Biochemist: The target is a CpXC domain-containing protein: MNTDSTSLHRSFTALRRRAQRPAQPVERCEMCSAVLASAHQHLLEPQSRRLVCSCDACSMLFPNQPNLKYRRIPRDARYLADFRLTDAQWDELSIPIDVAFLFFSSPENRVVALYPSPAGPTESLLDLAAWEQIVAANRPLQTMEPDVEALLVNRLASPTSETPAEFAYYLAPIDKCFHLVGLIRSHWSGMSGGPAVWTELQAFFVELKKKARCW

The starting minibinder is: MSERERFIILFIHIINILEQYRRSRSRYDRRNDRIYPRGGGGIDEEEQEINVLEFMLRLFRRFLRRLRR

Modelled complex:
């Protein structure tokens, strides 16, 4: 019998690393109490826009229908490579910073525009006629699922970059959009946002684009 | 767009930011805190106030840039 001392060493090393990690709250499925990984599924409660932590099994029980208390949030974003939006069209939306997400709210029966701020997700005014012209020019927006998907607009330029801004647009799961809000709320500093928030935003959008399906 | 209309839009955004700030201090609005990235939990109240004020100043500077022709 081969007693593998390398295997025992790996086991002790793994146990020591777990013991040395900072304690973190154990996240549990709000439906069945199963322990969740740090990256897990969410359901949406559309009336309140509350995100509900869910295991994969429980999330599969909730069809994505507008009248249900909980809606399943899709896993994948879609990168809109051919999205058409001019500077003038963006300005007409009157959104006060260059990142926002727009979605149809079924409880409110209207399109909502939110932008991230240090105060959290903040509602913007939205010119409906300007929005409808953008939708007419961009067919993928006609497939946006209510409540659980949003047009995520990234027109940000880094304050330290000498490279011209490259704008990007996604149909993104709504929980990714709220994650973006959390990044800004947690890292914003000073009048320019500071270097920490820009590092986190860059990493967020790099990862989002890497995992998104191209449309 | 007129300068009056641009000022009204700025004022509405300032009101909306202040209303969201007021809501963010309530236990009800903290429901989505668990999906925010890790960093030792939330930001303290004094730091958030400063960050909100600085963000509003950024919006004011954007407004001033738009007044230039």
């Amino acid at each position: 019998m081969n007693t593998d001392s390398t295997s025992l060493h790996r086991s002790f090393t793994a146990l020591r690393r777990r013991a040395q990690r900072p304690a973190q709250p154990v996240e549990r499925c709000e439906m069945c109490s199963a322990v969740l990984a740090s990256a897990h599924q969410h359901l949406l409660e559309p009336q309140s826009r509350r995100l509900v932590c869910s295991c994969d099994a429980c999330s599969m029980l909730f069809p994505n229908q507008p009248n249900l208390k909980y809606r399943r949030i899709p896993r994948d974003a879609r990168y809109l490579a051919d999205f058409r939006l001019t500077d003038a069209q963006w300005d007409e939306l009157s959104i006060p910073i260059d990142v926002a997400f727009l979605f149809f709210s079924s409880p409110e029966n209207r399109v909502v525009a939110l932008y991230p701020s240090p105060a959290g997700p903040t509602e913007s005014l939205l010119d409906l006629a300007a929005w409808e012209q953008i939708v007419a020019a961009n067919r993928p927006l006609q497939t946006m699922e209510p409540d659980v998907e949003a047009l995520l607009v990234n027109r940000l330029a880094s304050p330290t970059s000498e490279t011209p801004a490259e704008f990007a647009y996604y149909l993104a799961p709504i929980d990714k959009c709220f994650h973006l809000v959390g990044l800004i709320r947690s890292h914003w500093s000073g009048m320019s946002g500071g270097p920490a928030v820009w590092t986190e935003l860059q990493a967020f959008f790099v990862e989002l684009k890497k995992k998104a399906r191209c449309w | 767009m007129s300068e009056r209309e641009r000022f009204i839009i700025l004022f509405i955004h300032i009101i909306n930011i202040l209303e969201q700030y007021r809501r963010s201090r309530s236990r009800y609005d903290r429901r989505n805190d668990r999906i925010y990235p890790r960093g030792g939990g939330g930001i303290d109240e004094e730091e958030q106030e400063i960050n909100v004020l600085e963000f509003m100043l950024r919006l004011f500077r954007r407004f001033l840039r738009r007044l230039r022709r």

Structural biologist: All structures and binding changes here are computed, not measured.

Biochemist: Do Q20->V and R38->K leave the binder's affinity intact?

Structural biologist: Yes, predicted affinity is about the same. In helix 1, valine loses Q20's hydrogen bond to the backbone of target A119 but still lies against A119 and G120. Loop position 38 has no stable contact either way. Binder H13 and I43 gain contacts, which may compensate. The starting design stays.

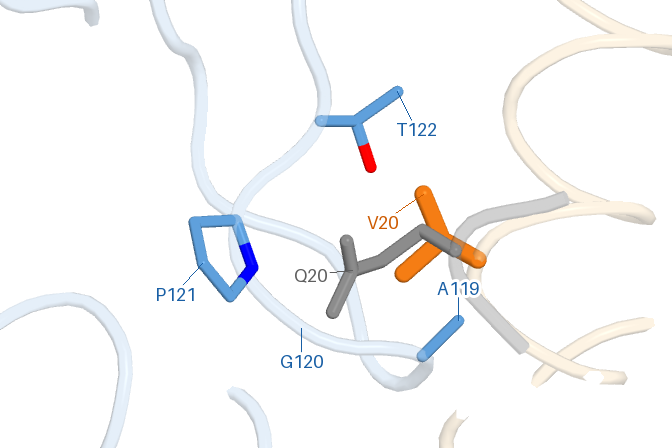
Q20->V beside target A119, G120, P121 and T122, with the old side chain gray, the new one orange and target residues blue. Here and below, any dashes link polar atoms that lie close in one sampled model; the description keeps to bonds found in a majority of the models.

Biochemist: How does the I35->W, L57->F mutant bind compared with the best design so far?

Structural biologist: About equally well in the prediction, so neither is kept. In helix 2, I35 touches target H42, L51 and F178. Tryptophan keeps F178, reaches P121 and hydrogen-bonds to the R49 backbone, but binder R31 and N32 lose contacts, perhaps cancelling any gain. Position 57, in helix 3, rests on target M191 either way.

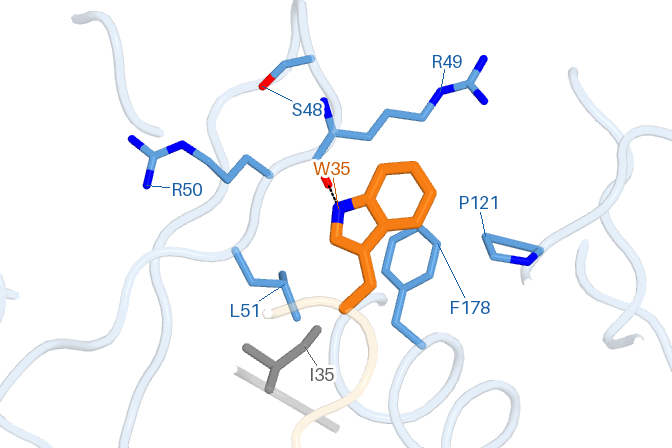
I35->W near target R49, L51, P121 and F178.

Biochemist: What is the impact of Q48->I and F55->D on binding strength?

Structural biologist: Predicted strength falls sharply, and no reliable bound structure emerges. Both sit in helix 3. Isoleucine cannot make Q48's side-chain hydrogen bond to the backbone of target P118. F55 nestles among target I97, Y115, S117, P118 and W188, a largely nonpolar pocket where burying aspartate's charge is probably costly.

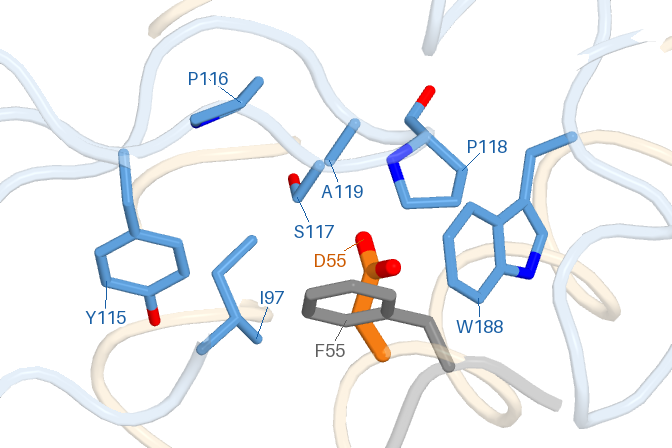
F55->D among target I97, Y115, P118 and W188.

Biochemist: Does affinity survive H13->L with F55->M?

Structural biologist: No, computed affinity drops steeply, and the binder's placement is uncertain. H13, in helix 1, hydrogen-bonds to the backbone of target S94 and touches P96 and S124. Leucine cannot supply that bond, while methionine stays nonpolar but lacks F55's flat ring. Either loss could matter.

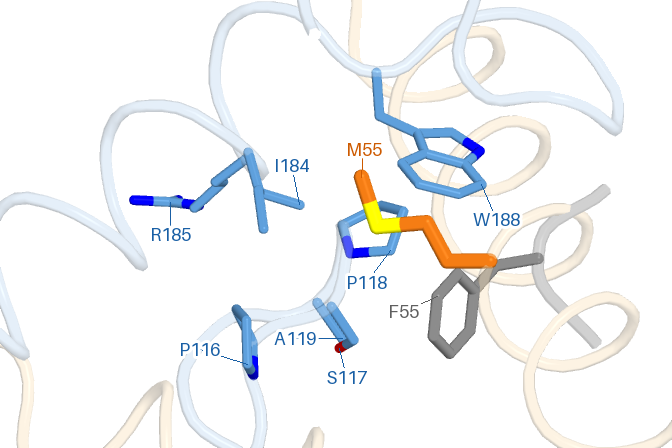
F55->M near target S117, P118 and W188.

Biochemist: How does R34->Y, N51->L, L59->M compare?

Structural biologist: It is predicted to bind far more weakly, with no trustworthy arrangement. Binder R34, in helix 2, forms a salt bridge with target E30, which tyrosine cannot. In helix 3, N51 touches target P118 and hydrogen-bonds to the W188 backbone, while L59 rests on target P96. The lost polar interactions are plausible causes.

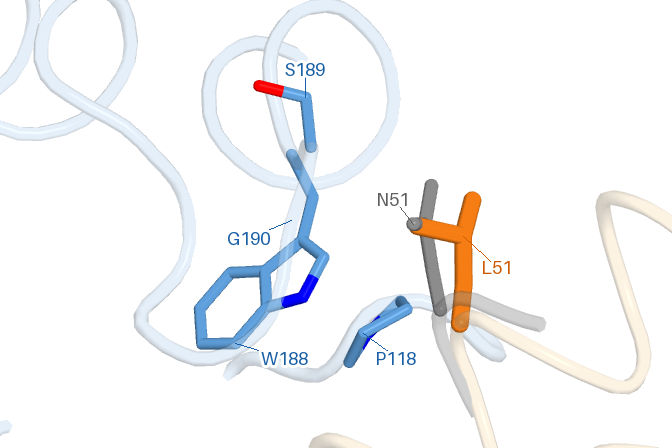
N51->L beside target P118, W188, S189 and G190.

Biochemist: What do I12->K and I17->L do to binding?

Structural biologist: Modelled binding weakens greatly, leaving the complex ill-defined. In helix 1, I12 lies against target L125, whereas I17 only grazes target Y115, A119 and T122. Lysine puts a charge at a nonpolar contact, which may hurt, but its effect is not isolated.

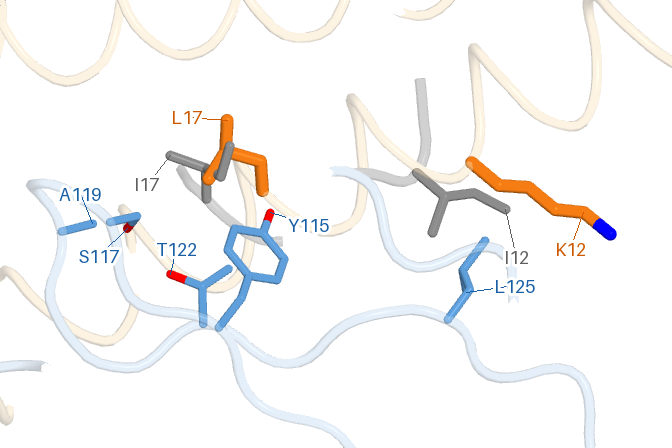
I12->K and I17->L near target Y115, A119, T122 and L125.

Biochemist: Is affinity preserved with I9->L, V52->A and E54->L?

Structural biologist: No, it is expected to be far lower, and the binder finds no convincing position. I9, in helix 1, touches target S94 and L125. In helix 3, V52 covers target P118 and A119, and E54 hydrogen-bonds to the G190 backbone. Alanine offers less surface and leucine cannot make that bond, so several losses may add up.

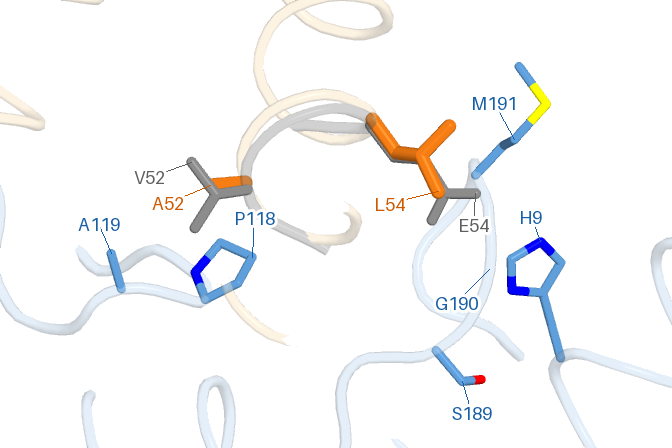
V52->A and E54->L near target P118, A119, G190 and M191.

Biochemist: How does the E54->N, F55->L, R58->K mutant bind?

Structural biologist: Far more weakly, by prediction, and without a dependable geometry. Binder R58, in helix 3, lies on target W188 and hydrogen-bonds to the M191 backbone. Lysine keeps the charge but loses the flat guanidinium group, asparagine shortens position 54, and leucine may underfill F55's pocket.

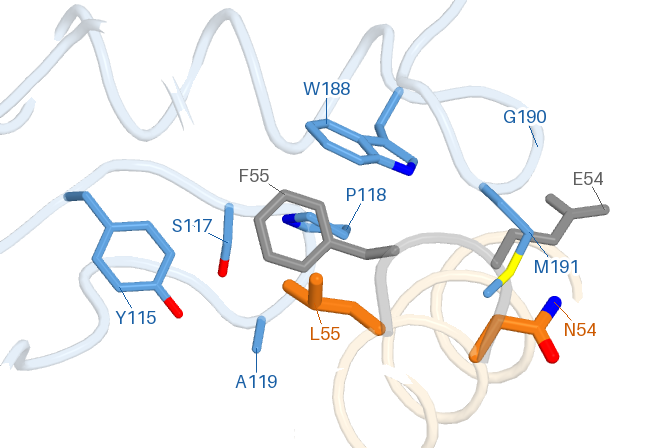
E54->N and F55->L near target Y115, P118, W188 and G190.

Biochemist: What effect do E54->G and F55->M have?

Structural biologist: Predicted binding decreases sharply, with no credible complex. Glycine removes the side chain that meets target G190 and M191 and may loosen helix 3. Methionine again takes the ring away from target P118 and W188, though the two effects cannot be separated.

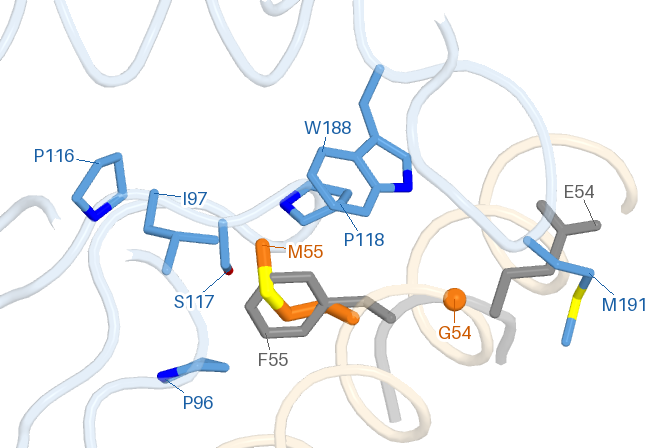
E54->G and F55->M near target I97, P118, W188 and M191.

Biochemist: Do I35->F, F55->H and R66->S maintain affinity?

Structural biologist: No, computed affinity is much lower, and the docking is unresolved. Serine forfeits the salt bridge from R66, in helix 3, to target D91. Phenylalanine adds bulk near target F178. Histidine keeps a ring at 55, but a smaller, more polar one that may suit the pocket poorly.

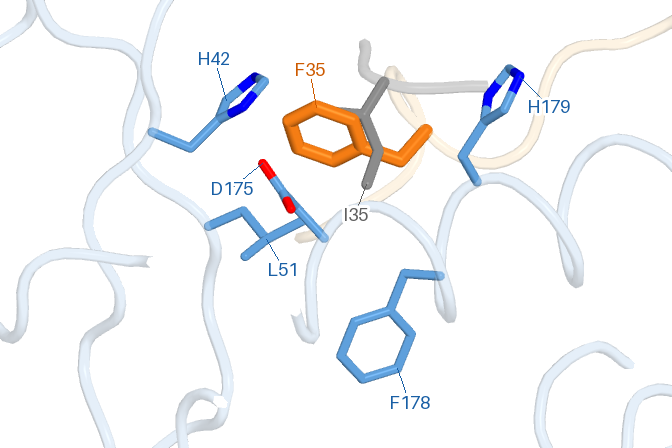
I35->F near target H42, L51, F178 and H179.

Biochemist: How does R31->Y with N51->L compare with the best design so far?

Structural biologist: It is expected to bind much more weakly, with its position in doubt. R31, in helix 2, hydrogen-bonds to the backbone of target S48 and lies against R50, and tyrosine may not reproduce that fit. Leucine again removes the amide that bonds to target W188, a possible shared weakness.

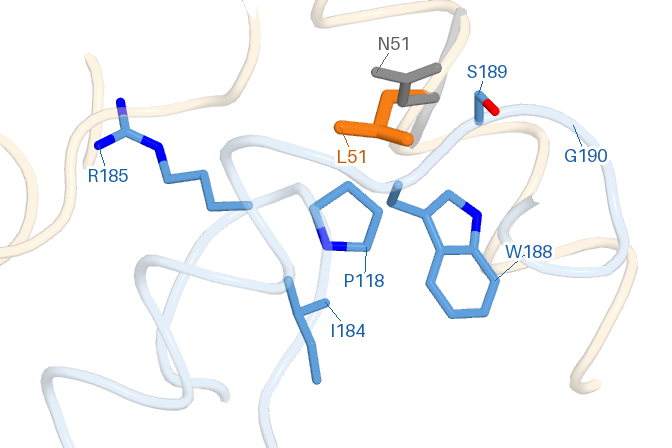
N51->L near target P118, R185, W188 and G190.

Biochemist: What is the impact of H13->K and D33->N?

Structural biologist: Modelled strength drops heavily, and no clear binding mode appears. Asparagine neutralizes D33, in helix 2, removing its salt bridge with target R185. Lysine can donate hydrogen bonds but, like leucine earlier, may not match histidine's fit by target S94 and P96.

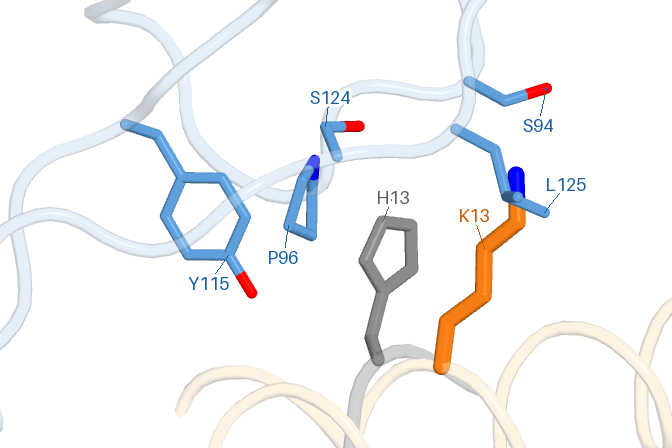
H13->K beside target S94, P96, Y115 and S124.

Biochemist: Do I12->L, R31->D and I35->F leave affinity intact?

Structural biologist: No, predicted affinity plunges, and the interface is uncertain. Leucine reshapes the contact with target L125, and aspartate is much shorter than the arginine that reaches target S48. Tryptophan was tolerated at 35, so bulk there is an unconvincing explanation by itself.

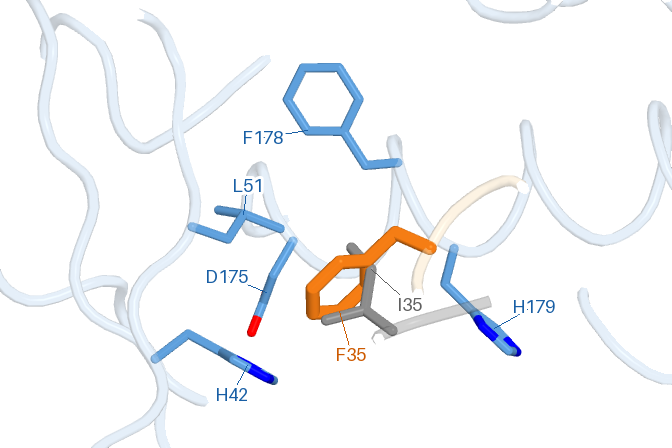
I35->F beside target H42, L51, D175 and F178.

Biochemist: How does the N51->V, L59->V, R61->F mutant bind?

Structural biologist: Far more weakly in the model, with no settled placement. Binder N51's hydrogen bond to target W188 is no longer possible, valine at 59 has less reach toward target P96, and phenylalanine replaces R61 against target M191. Both valines also favor a helix less than leucine does. The starting design still stands.

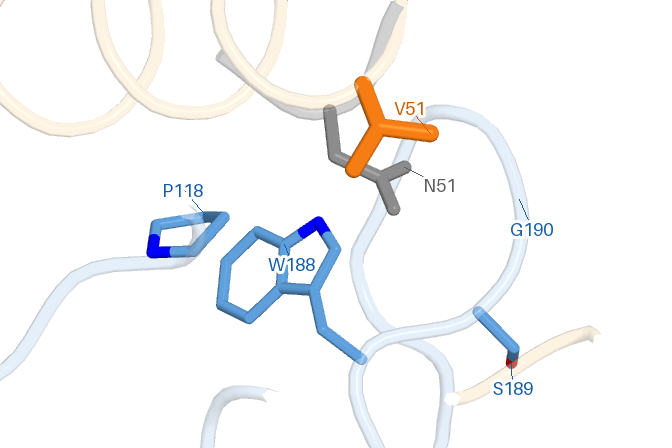
N51->V near target P118, W188, S189 and G190.

Biochemist: What do Y28->E and P37->L do to binding strength?

Structural biologist: Predicted strength increases greatly, making this the best design so far. In helix 2, Y28 only brushes target S48, and P37 has no lasting contact. Glutamate now forms a salt bridge with target R50, and leucine settles against G182, L183 and S186. Binder R31 gains a salt bridge with target E30 and switches its backbone partner from S48 to L51, while binder N32 loses its hydrogen bonds. Both substitutions put idle positions to use, so either may drive the gain.

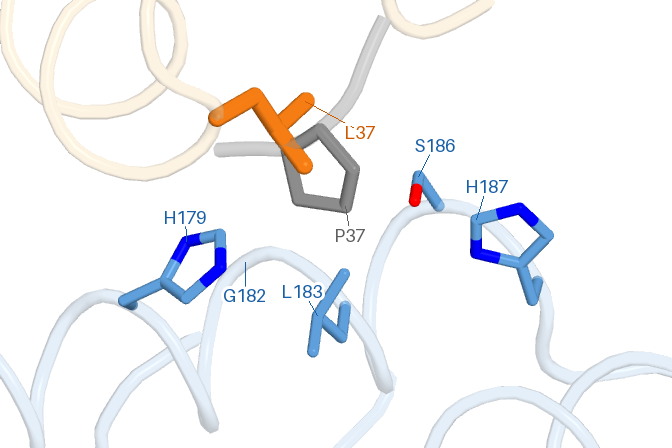
P37->L beside target H179, G182, L183 and S186.

Biochemist: Does that design keep its affinity with Q48->V, E54->D and R58->Y?

Structural biologist: Predicted affinity actually increases, and all three are carried forward. Position 48 now only skims the target, with either residue. Aspartate loses the hydrogen bond to target G190 but still touches G190 and M191. Tyrosine keeps R58's contact with target W188 and adds W198. That aromatic packing may outweigh the lost bond and binder R62's lost packing against target P96.

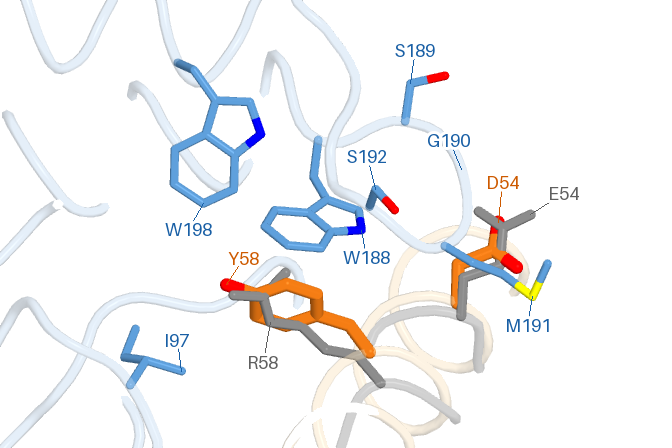
E54->D and R58->Y near target W188, G190, M191 and W198.

Biochemist: How does adding D29->G and R30->Q compare?

Structural biologist: The mutant is predicted to bind more tightly and becomes the best design so far. Neither helix 2 position holds a consistent target contact before or after, and binder Q20 loses its hydrogen bond to target A119. The contacts do not explain this gain.

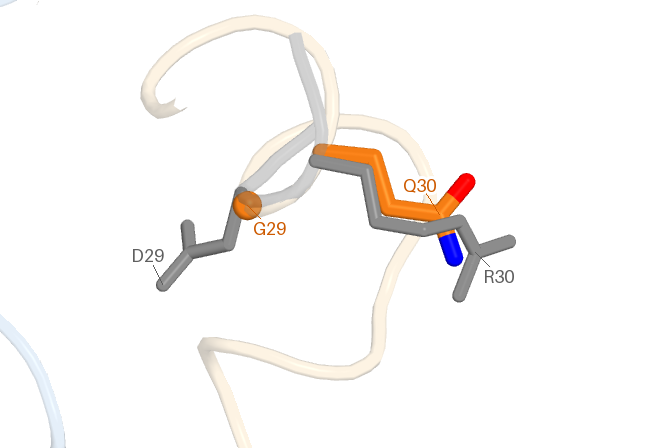
D29->G and R30->Q, with no target residue close enough to be drawn.

Biochemist: What is the impact of S24->N and D33->V?

Structural biologist: Computed binding strength decreases, so neither is kept. Position 24, in helix 1, stays at the fringe of target A119 and R185. Valine at 33 still touches target R185 but loses the salt bridge. That is the likely cost, consistent with the earlier mutant carrying D33->N.

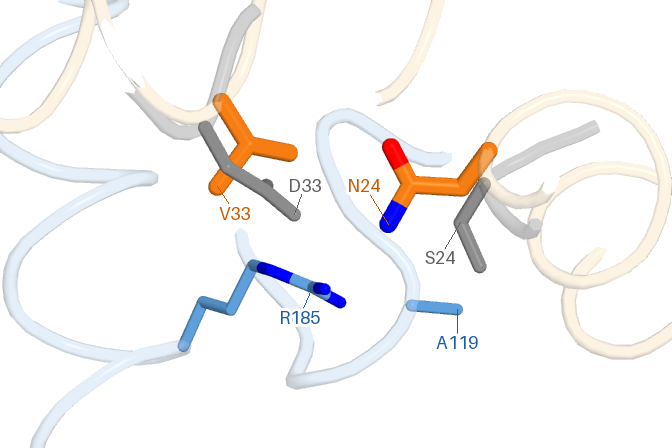
S24->N and D33->V near target A119 and R185.

Biochemist: Which design is best overall?

Structural biologist: The one combining Y28->E, D29->G, R30->Q, P37->L, Q48->V, E54->D and R58->Y. It is predicted to bind far better than the start, with a confidently modelled interface: MSERERFIILFIHIINILEQYRRSRSREGQRNDRIYLRGGGGIDEEEVEINVLDFMLYLFRRFLRRLRR

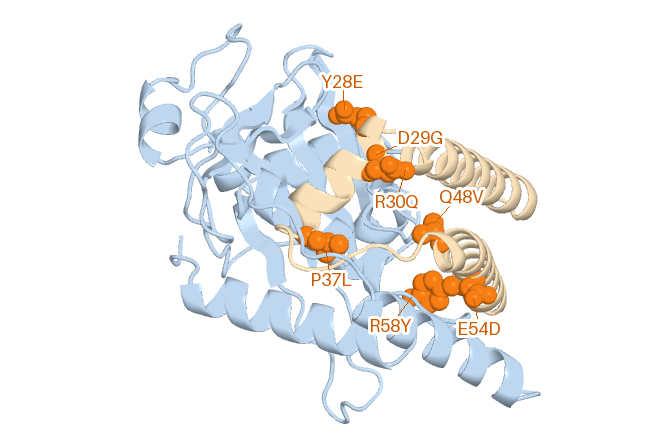
The final complex, with the target pale blue, the binder pale orange and side chains that differ from the start as orange spheres.

Biochemist: What does this target want from a binder?

Structural biologist: In helix 3, the predictions favor phenylalanine at 55 in the pocket of target I97, Y115, P118 and W188, with N51 bonding to the W188 backbone and tyrosine at 58 against that tryptophan. Nonpolar V52 and L59 cover target P118 and P96, while R62 pairs with target D98.

In helix 2, they favor acids at 28 and 33 for target R50 and R185, arginines at 31 and 34 for target E30 and E27, and nonpolar side chains at 35 to 37, including leucine against target G182 and L183. In helix 1, they favor I9 and I12 on target L125, and H13 bonding to the S94 backbone.

The predictions argue against replacing binder F55, N51, H13 or I12, or removing D33's charge, while positions 20, 38 and 57 appear more forgiving. Every mutant carries several substitutions, so these individual preferences remain inferences.